# Minibinder design against a DUF3828 domain-containing protein

The binder covers a largely hydrophobic surface on a DUF3828 domain-containing protein from the FCB group. Several helices form most of this site, with a strand and nearby loops completing it.

Target sequence: MRGMALFGIVLLFSVSAFSNDARSEAMIRTEVQLFMEALKNGDGVSAAMHFSSEAMVQVNAMLNSVKQSFERDPESTLRRLSNAGYTVDTEVLEDWQVADYLAETLSLPMISARYAPYELNIISVSIDGRSAVVDMIFRTAAGAEIPQEALLDYENDLWKISSFMGITAFP

Starting binder, 69 residues: RRFRRLRRLFRRLASSDDSDIRRLPKVAAFEYDRIRRYYVKHGGSDEDVEEVLSHHFFIPIVFFRPLLD

This is the structural model for those sequences.
């Protein structure tokens, strides 16, 4: 009994370990697909939820630059935000958190207009511990294929985007 | 043609009076050169490279626009 029970337990653990990698890849594919769907639908709130804490630090640096610009020249800064398509006034801007700024940015009509006709094809997912790389292709309406890469980190039981489409290419 | 707009944007960022804004193009310029070299090396046409670069920098450019005149 002990020998057979131990073999059964070991086999179950081995299957669970293999299933965890396959589960992680499925989660990663789903995260990238849901993020792209949100962008294409103009749903920047949903899109923003897919980013890691590390990516949010990068976006916060951009928000801080916007707020510093506002402190120096409020009228000019509000005009530039309006010209870029944001709907903000002084009160809204002062209360912005990094998640609000990211969600409003990803909700801009110019973003969904750009990506709505694109088709996403995930080519491969490479997992190394708590990090992952996703290689994919965007296919445009004209049929051009644009290679893309997303980096993800495992964070709080979820796979989160740490770099994609240049979003963490900020300072 | 689209490269001209991107290069003009980076020149404007680099010429800003704000030192924090001046630093923003460095990371983008690194990614720009890396991506261009990769696709040129693997036989991409200039038009293919231009399309890929315009896509790669599209969202960062949206973030930059409120920091520019």
């Amino acid at each position: 009994m002990r020998g057979m029970a131990l073999f059964g337990i070991v086999l179950l653990f081995s299957v669970s370990a293999f299933s965890n990698d396959a589960r992680s890849e499925a989660m990663i594919r789903t995260e990238v697909q849901l993020f792209m769907e949100a962008l294409k639908n103009g749903d920047g709130v949903s899109a923003a939820m897919h980013f890691s804490s590390e990516a949010m630090v990068q976006v916060n640096a951009m928000l801080n630059s916007v707020k510093q610009s506002f402190e120096r020249d409020p009228e000019s800064t509000l005009r530039r935000l309006s010209n870029a398509g944001y709907t903000v006034d002084t009160e809204v801007l002062e209360d912005w958190q990094v998640a609000d700024y990211l969600a409003e940015t990803l909700s801009l009509p110019m973003i969904s207009a750009r990506y709505a006709p694109y088709e996403l094809n995930i080519i491969s997912v490479s997992i190394d511990g708590r990090s992952a790389v996703v290689d994919m292709i965007f296919r445009t309406a004209a049929g051009a294929e644009i290679p893309q890469e997303a980096l993800l980190d495992y964070e709080n039981d979820l796979w989160k985007i740490s770099s994609f489409m240049g979003i963490t290419a900020f300072p | 043609r689209r490269f001209r707009r991107l290069r003009r944007l980076f020149r404007r960022l680099a010429s800003s009076d704000d030192s924090d804004i001046r630093r923003l193009p460095k990371v983008a310029a690194f990614e720009y050169d890396r991506i261009r070299r990769y696709y040129v090396k693997h036989g991409g046409s200039d038009e293919d490279v231009e399309e890929v670069l315009s896509h790669h920098f599209f969202i960062p450019i949206v973030f930059f626009r409120p920091l520019l005149d």

The binder meets this surface mainly through its third helix. All structures and binding effects described here are computed, not measured.

## 1. Candidate at positions 55, 63 and 69

Histidine 55 to glutamine, phenylalanine 63 to glutamate and aspartate 69 to leucine on the binder: predicted binding is down against the starting design.

Originally, His55 lies against target Tyr118 and Ile146, Phe63 meets target Tyr101, Leu102, Thr105 and Phe170, and Asp69 forms a salt bridge with target Arg80. The candidate has no reliable pose. Placing a charge among hydrophobic residues and removing a salt bridge could both be costly.

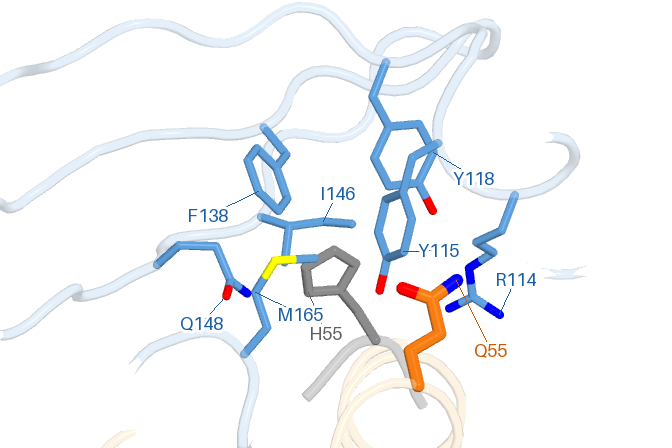
Histidine 55 to glutamine, overlaid on the earlier pose near target Tyr118 and Ile146, with the old side chain gray, the new one orange and target residues blue. Only one of the repeated predictions is pictured each time, with dashes for its possible hydrogen bonds; some don't hold up in repeat predictions, and the text doesn't count them.

## 2. Candidate at positions 55 and 59

With histidine 55 to alanine and isoleucine 59 to proline, the binder is predicted to hold the target more loosely than the starting design does.

Alanine removes the ring that meets target Tyr118 and Ile146. Proline replaces a side chain nestled against target Tyr115, Met165 and Ile167. The model cannot place this candidate with confidence, and either change could be responsible.

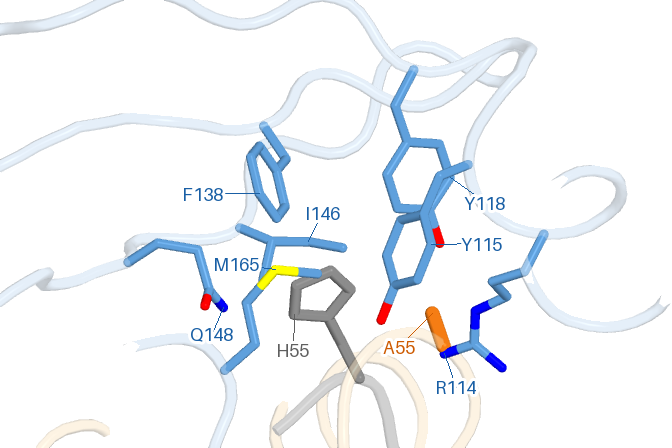
Histidine 55 to alanine, overlaid on the earlier pose near target Tyr118 and Ile146.

## 3. Candidate at positions 56 and 68

Relative to the starting design, histidine 56 to phenylalanine with leucine 68 to methionine seems to disfavor complex formation in the model.

His56 only grazes target Met165 and Gly166, and Leu68 only brushes target Arg80. No dependable pose emerges, and such light contacts do not explain the result.

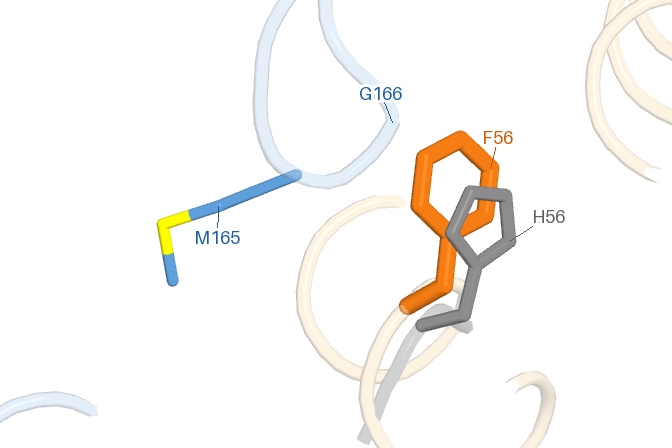
Histidine 56 to phenylalanine beside target Met165 and Gly166.

## 4. Candidate at position 59

Given isoleucine 59 to proline alone, predicted binding drops below that of the starting design.

The pose is again uncertain, so this mutation does harm without the alanine of candidate 2. Proline probably gives up hydrophobic contact with target Tyr115, Met165 and Ile167. It also lacks a backbone NH and may distort the helix.

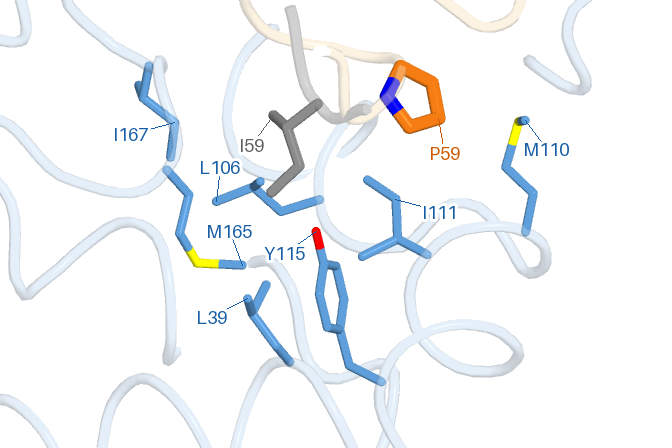
Isoleucine 59 to proline, overlaid on the earlier pose near target Tyr115, Met165 and Ile167.

## 5. Candidate at positions 24, 58 and 66

Put simply, leucine 24 to isoleucine, phenylalanine 58 to glycine and proline 66 to valine are expected to make the binder stick less tightly than the starting design.

Leu24 skims target Met62 and Pro171, while Pro66 contacts target Leu81 and hydrogen-bonds through its backbone to target Arg80. Phe58 rests against target Met110, Ile111, Arg114 and Tyr115. Deleting that ring is a plausible cause, but no mutation is isolated and the new pose is unresolved.

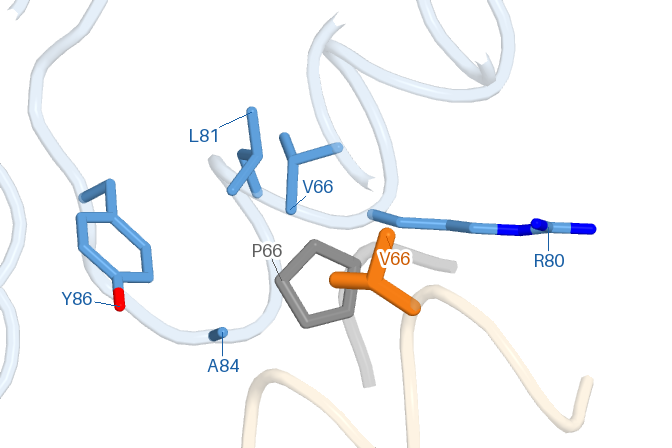
Proline 66 to valine near target Arg80, Leu81 and Ala84.

## 6. Candidate at positions 29, 60 and 67

Alanine 29 to leucine, proline 60 to serine and leucine 67 to phenylalanine on the binder: predicted binding is up against the starting design.

Position 29 makes no steady target contact before or after. Ser60 only grazes target Met165 and Gly166, whereas proline sat against Gly166. Phe67 keeps leucine's partners, target Met62, Ser65 and Val66, and offers them a broader surface.

Elsewhere, binder Phe63 gains target Met62 and Pro66 gains target Ala84, while Ser54 loses its backbone hydrogen bond to target Arg114. No single mutation can take the credit, and all three carry forward as the best design so far.

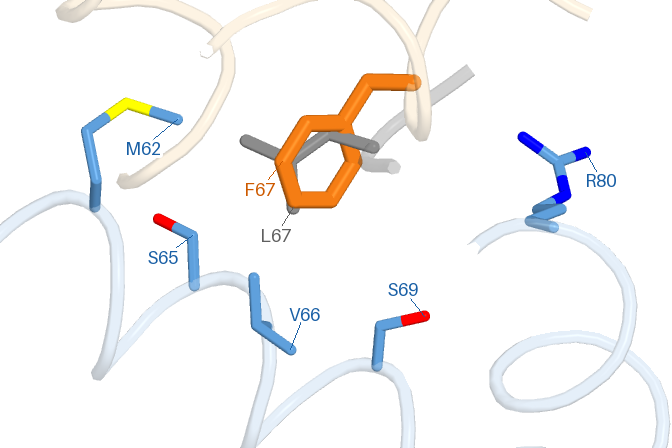
Leucine 67 to phenylalanine beside target Met62, Ser65 and Val66.

## 7. Candidate at position 65

With arginine 65 to phenylalanine, the binder is predicted to hold the target more loosely than the best design so far.

Arg65 lies against target Ala84 and Met110 and hydrogen-bonds to the Ala84 backbone. Phenylalanine keeps only Met110, and binder Pro66 also loses Ala84. This spot appears to suit a long, flexible side chain with a polar tip.

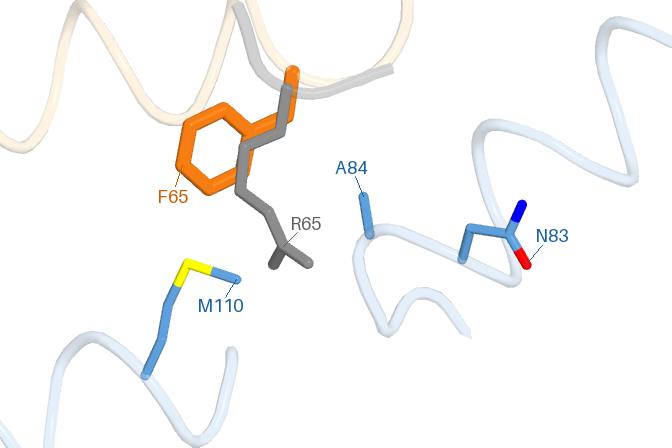
Arginine 65 to phenylalanine near target Ala84 and Met110.

## 8. Candidate at positions 27 and 63

Relative to the best design so far, valine 27 to methionine with phenylalanine 63 to isoleucine seems to disfavor the modelled complex.

Met27 retains valine's contact with target Phe170. Phe63 reaches target Val59, Met62, Tyr101, Leu102, Thr105 and Ile167, but isoleucine keeps only Met62 and Thr105. Binder Leu24 and Arg65 lose contacts too. A short, branched side chain may fill this pocket poorly, although Met27 could share the blame.

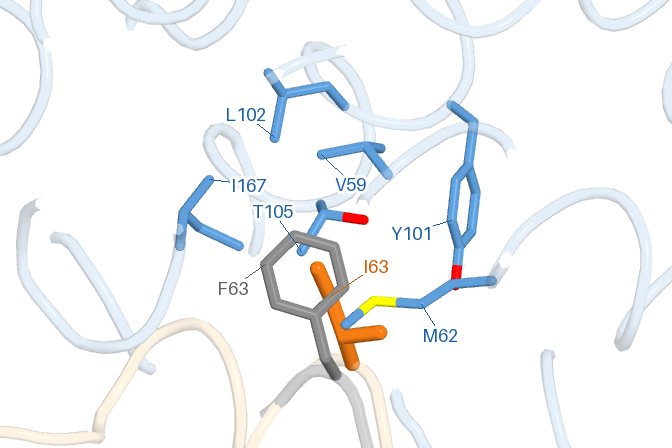
Phenylalanine 63 to isoleucine among target Met62, Tyr101, Leu102 and Thr105.

## 9. Candidate at position 60

Given serine 60 to valine, predicted binding rises above that of the best design so far.

Valine settles against target Gly166, which serine scarcely reaches, and binder His56 closes onto target Met165 and Gly166. Glycine has no side chain, so a compact nonpolar group can plausibly cover its exposed backbone. Val60 carries forward.

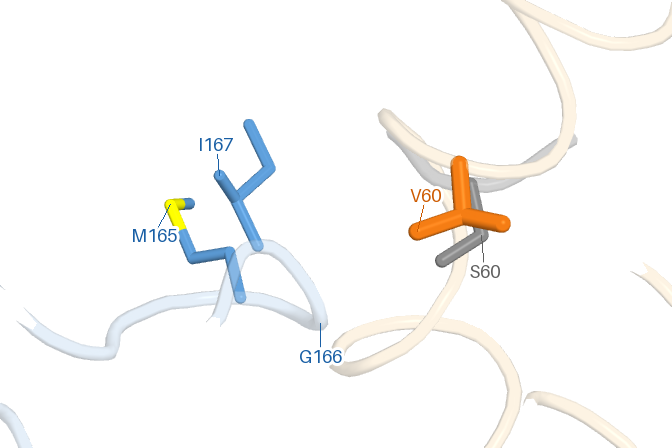
Serine 60 to valine beside target Met165, Gly166 and Ile167.

## 10. Candidate at position 58

Put simply, phenylalanine 58 to tryptophan is expected to make the binder stick less tightly than the best design so far.

Tryptophan keeps target Met110, Arg114 and Tyr115 and adds a hydrogen bond to the Met110 backbone, but loses Ile111. Binder His55 gains contacts, while His56 leaves target Gly166 and Arg65 loses its hydrogen bond to target Ala84. The larger ring may shift the helix at a cost the new contacts cannot repay.

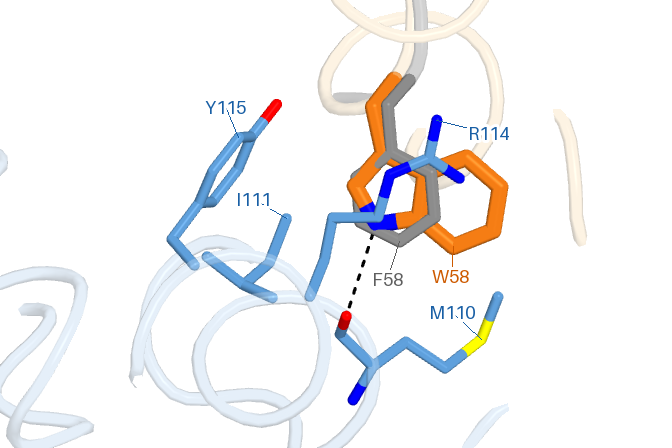
Phenylalanine 58 to tryptophan among target Met110, Ile111, Arg114 and Tyr115.

## 11. Candidate at position 51

Glutamate 51 to tryptophan on the binder: predicted binding is far down against the best design so far.

Glu51 makes only glancing contact with target Ala144 and Ile146, and the candidate has no trustworthy pose. Crowding or the lost charge could matter, but the contacts do not account for so large a fall.

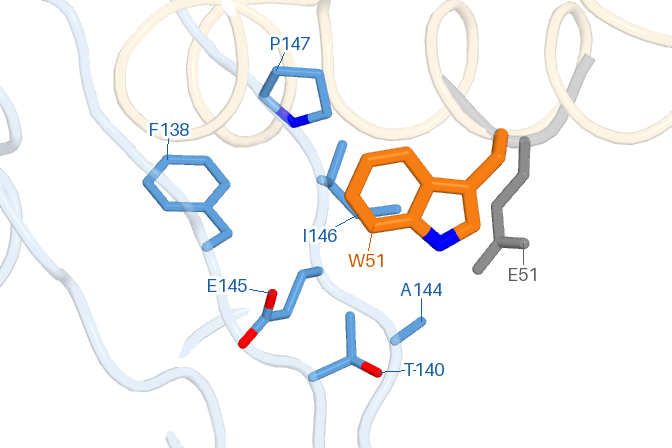
Glutamate 51 to tryptophan, overlaid on the earlier pose near target Ala144 and Ile146.

## 12. Candidate at positions 31, 54 and 67

With glutamate 31 to leucine, serine 54 to tyrosine and phenylalanine 67 to glutamine, the binder is predicted to hold the target far more loosely than the best design so far.

Glu31 has no steady target partner, Ser54 just brushes target Arg114, and Phe67 covers target Met62 and Val66. Polar glutamine probably suits that nonpolar patch poorly, though the uncertain pose and accompanying mutations leave the cause open.

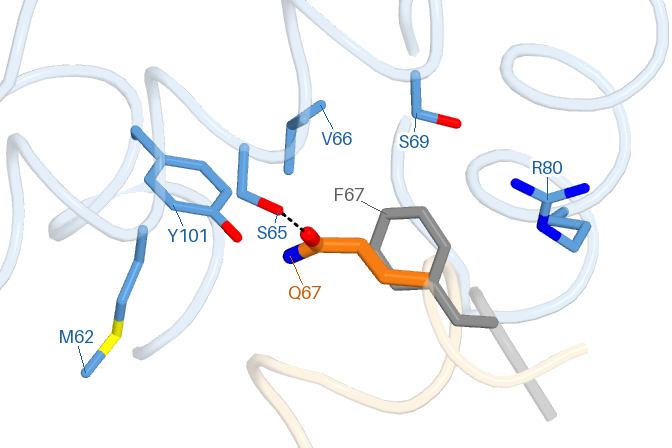
Phenylalanine 67 to glutamine near target Met62 and Val66.

## 13. Candidate at position 67

Relative to the best design so far, phenylalanine 67 to threonine seems to disfavor complex formation strongly in the model.

This change alone leaves the binder without a reliable pose. Together with the leucine and glutamine variants, it suggests that target Met62 and Val66 need a sizeable hydrophobic partner.

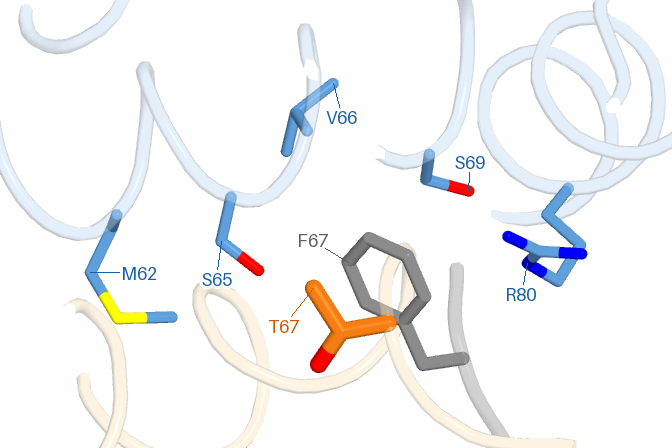
Phenylalanine 67 to threonine near target Met62 and Val66.

## 14. Candidate at positions 23, 59 and 62

Given arginine 23 to methionine, isoleucine 59 to phenylalanine and valine 62 to tyrosine, predicted binding drops far below that of the best design so far.

Arg23 has no steady target contact at this stage. Ile59 fits against target Leu106, Tyr115, Met165 and Ile167, and binder Val62 against target Met110 and Ile111. The new pose is unresolved, but aromatic rings may overfill these neighboring spaces.

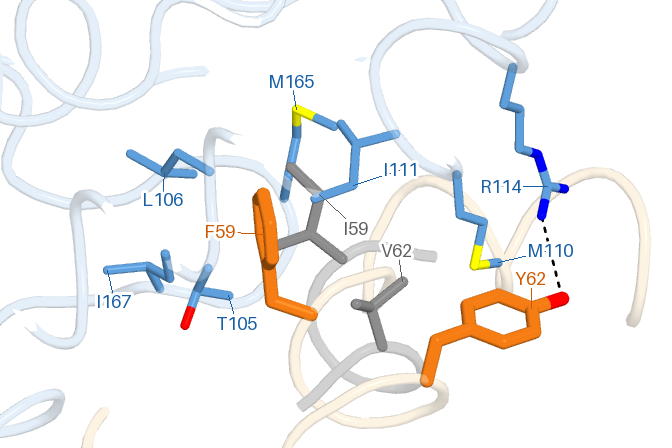
Isoleucine 59 to phenylalanine and valine 62 to tyrosine near target Leu106, Met110, Ile111 and Met165.

## 15. Candidate at positions 24, 56 and 66

Put simply, leucine 24 to isoleucine, histidine 56 to lysine and proline 66 to valine are expected to make the binder stick less tightly than the best design so far.

Ile24 keeps target Met62 and trades Ala61 for Gln58. Lys56 replaces histidine's packing against target Met165 and Gly166 with a backbone hydrogen bond to Gly166. Val66 retains target Leu81 but gives up proline's contacts with Arg80 and Ala84.

Binder Ile59 and Val60 gain backbone bonds to target Met165, while Phe67 loses target Met62. The lost packing may outweigh the new bonds.

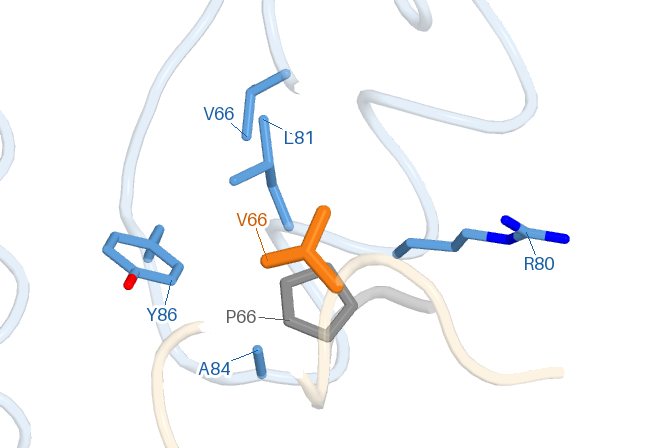
Proline 66 to valine near target Arg80, Leu81 and Ala84.

## 16. Candidate at positions 28 and 63

Alanine 28 to asparagine and phenylalanine 63 to methionine on the binder: predicted binding is up against the best design so far.

Asn28 hydrogen-bonds to the backbone of target Gly166, where alanine had no steady contact. Met63 has fewer partners than phenylalanine, but keeps target Met62, Thr105 and, unlike isoleucine, Tyr101. Its flexible, unbranched chain may adapt well to the pocket.

Binder Asp18 and Ile21 gain target Ser65, and Val27 gains target Thr168, although His56 and Ile59 lose some packing. Closer engagement of the second helix may explain the gain. Both mutations carry forward, with their contributions unseparated.

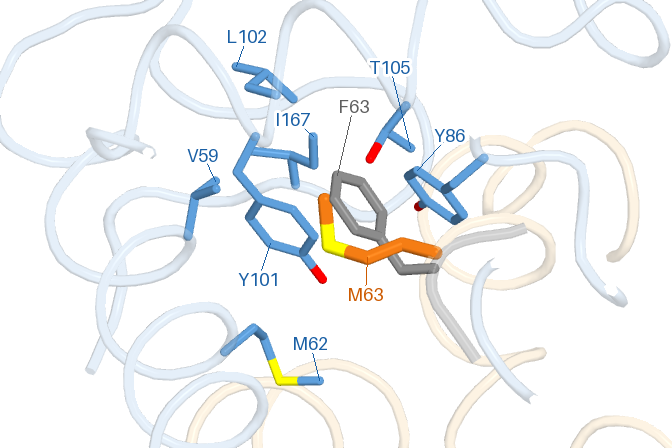
Phenylalanine 63 to methionine among target Met62, Tyr101 and Thr105.

## The final design

Candidate 16 is the best overall, with a confidently modelled interface and far better predicted binding than the start. It carries Asn28, Leu29, Val60, Met63 and Phe67.

Final sequence: RRFRRLRRLFRRLASSDDSDIRRLPKVNLFEYDRIRRYYVKHGGSDEDVEEVLSHHFFIVIVMFRPFLD

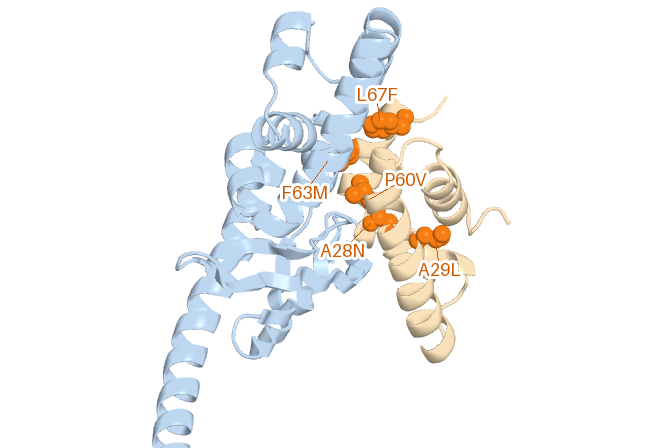
The final complex, with the target pale blue, the binder pale orange and side chains that differ from the start as orange spheres.

## What the target wants from a binder

The predictions favor a hydrophobic face on the third helix, with side chains matched in size to their sites. Binder Phe58 and Val62 cover target Met110 and Ile111, and Ile59 meets target Leu106, Met165 and Ile167. Position 60 favors valine over serine against target Gly166. Position 63 accommodates methionine or phenylalanine near target Tyr101, and position 67 needs a large nonpolar group over target Met62 and Val66.

Around this core, the favored design places His55 at target Arg114 and Tyr118, Arg65 and Pro66 at target Ala84, and Asp69 in a salt bridge with target Arg80. Asn28 and the backbone at positions 56, 59 and 60 hydrogen-bond to the target backbone at Met165 and Gly166.

Single mutations argue against tryptophan at 51 or 58, proline at 59, phenylalanine at 65 and threonine at 67. Combined mutations argue more tentatively against glycine at 58, aromatic rings at 59 and 62, glutamate or isoleucine at 63, valine at 66 and glutamine at 67.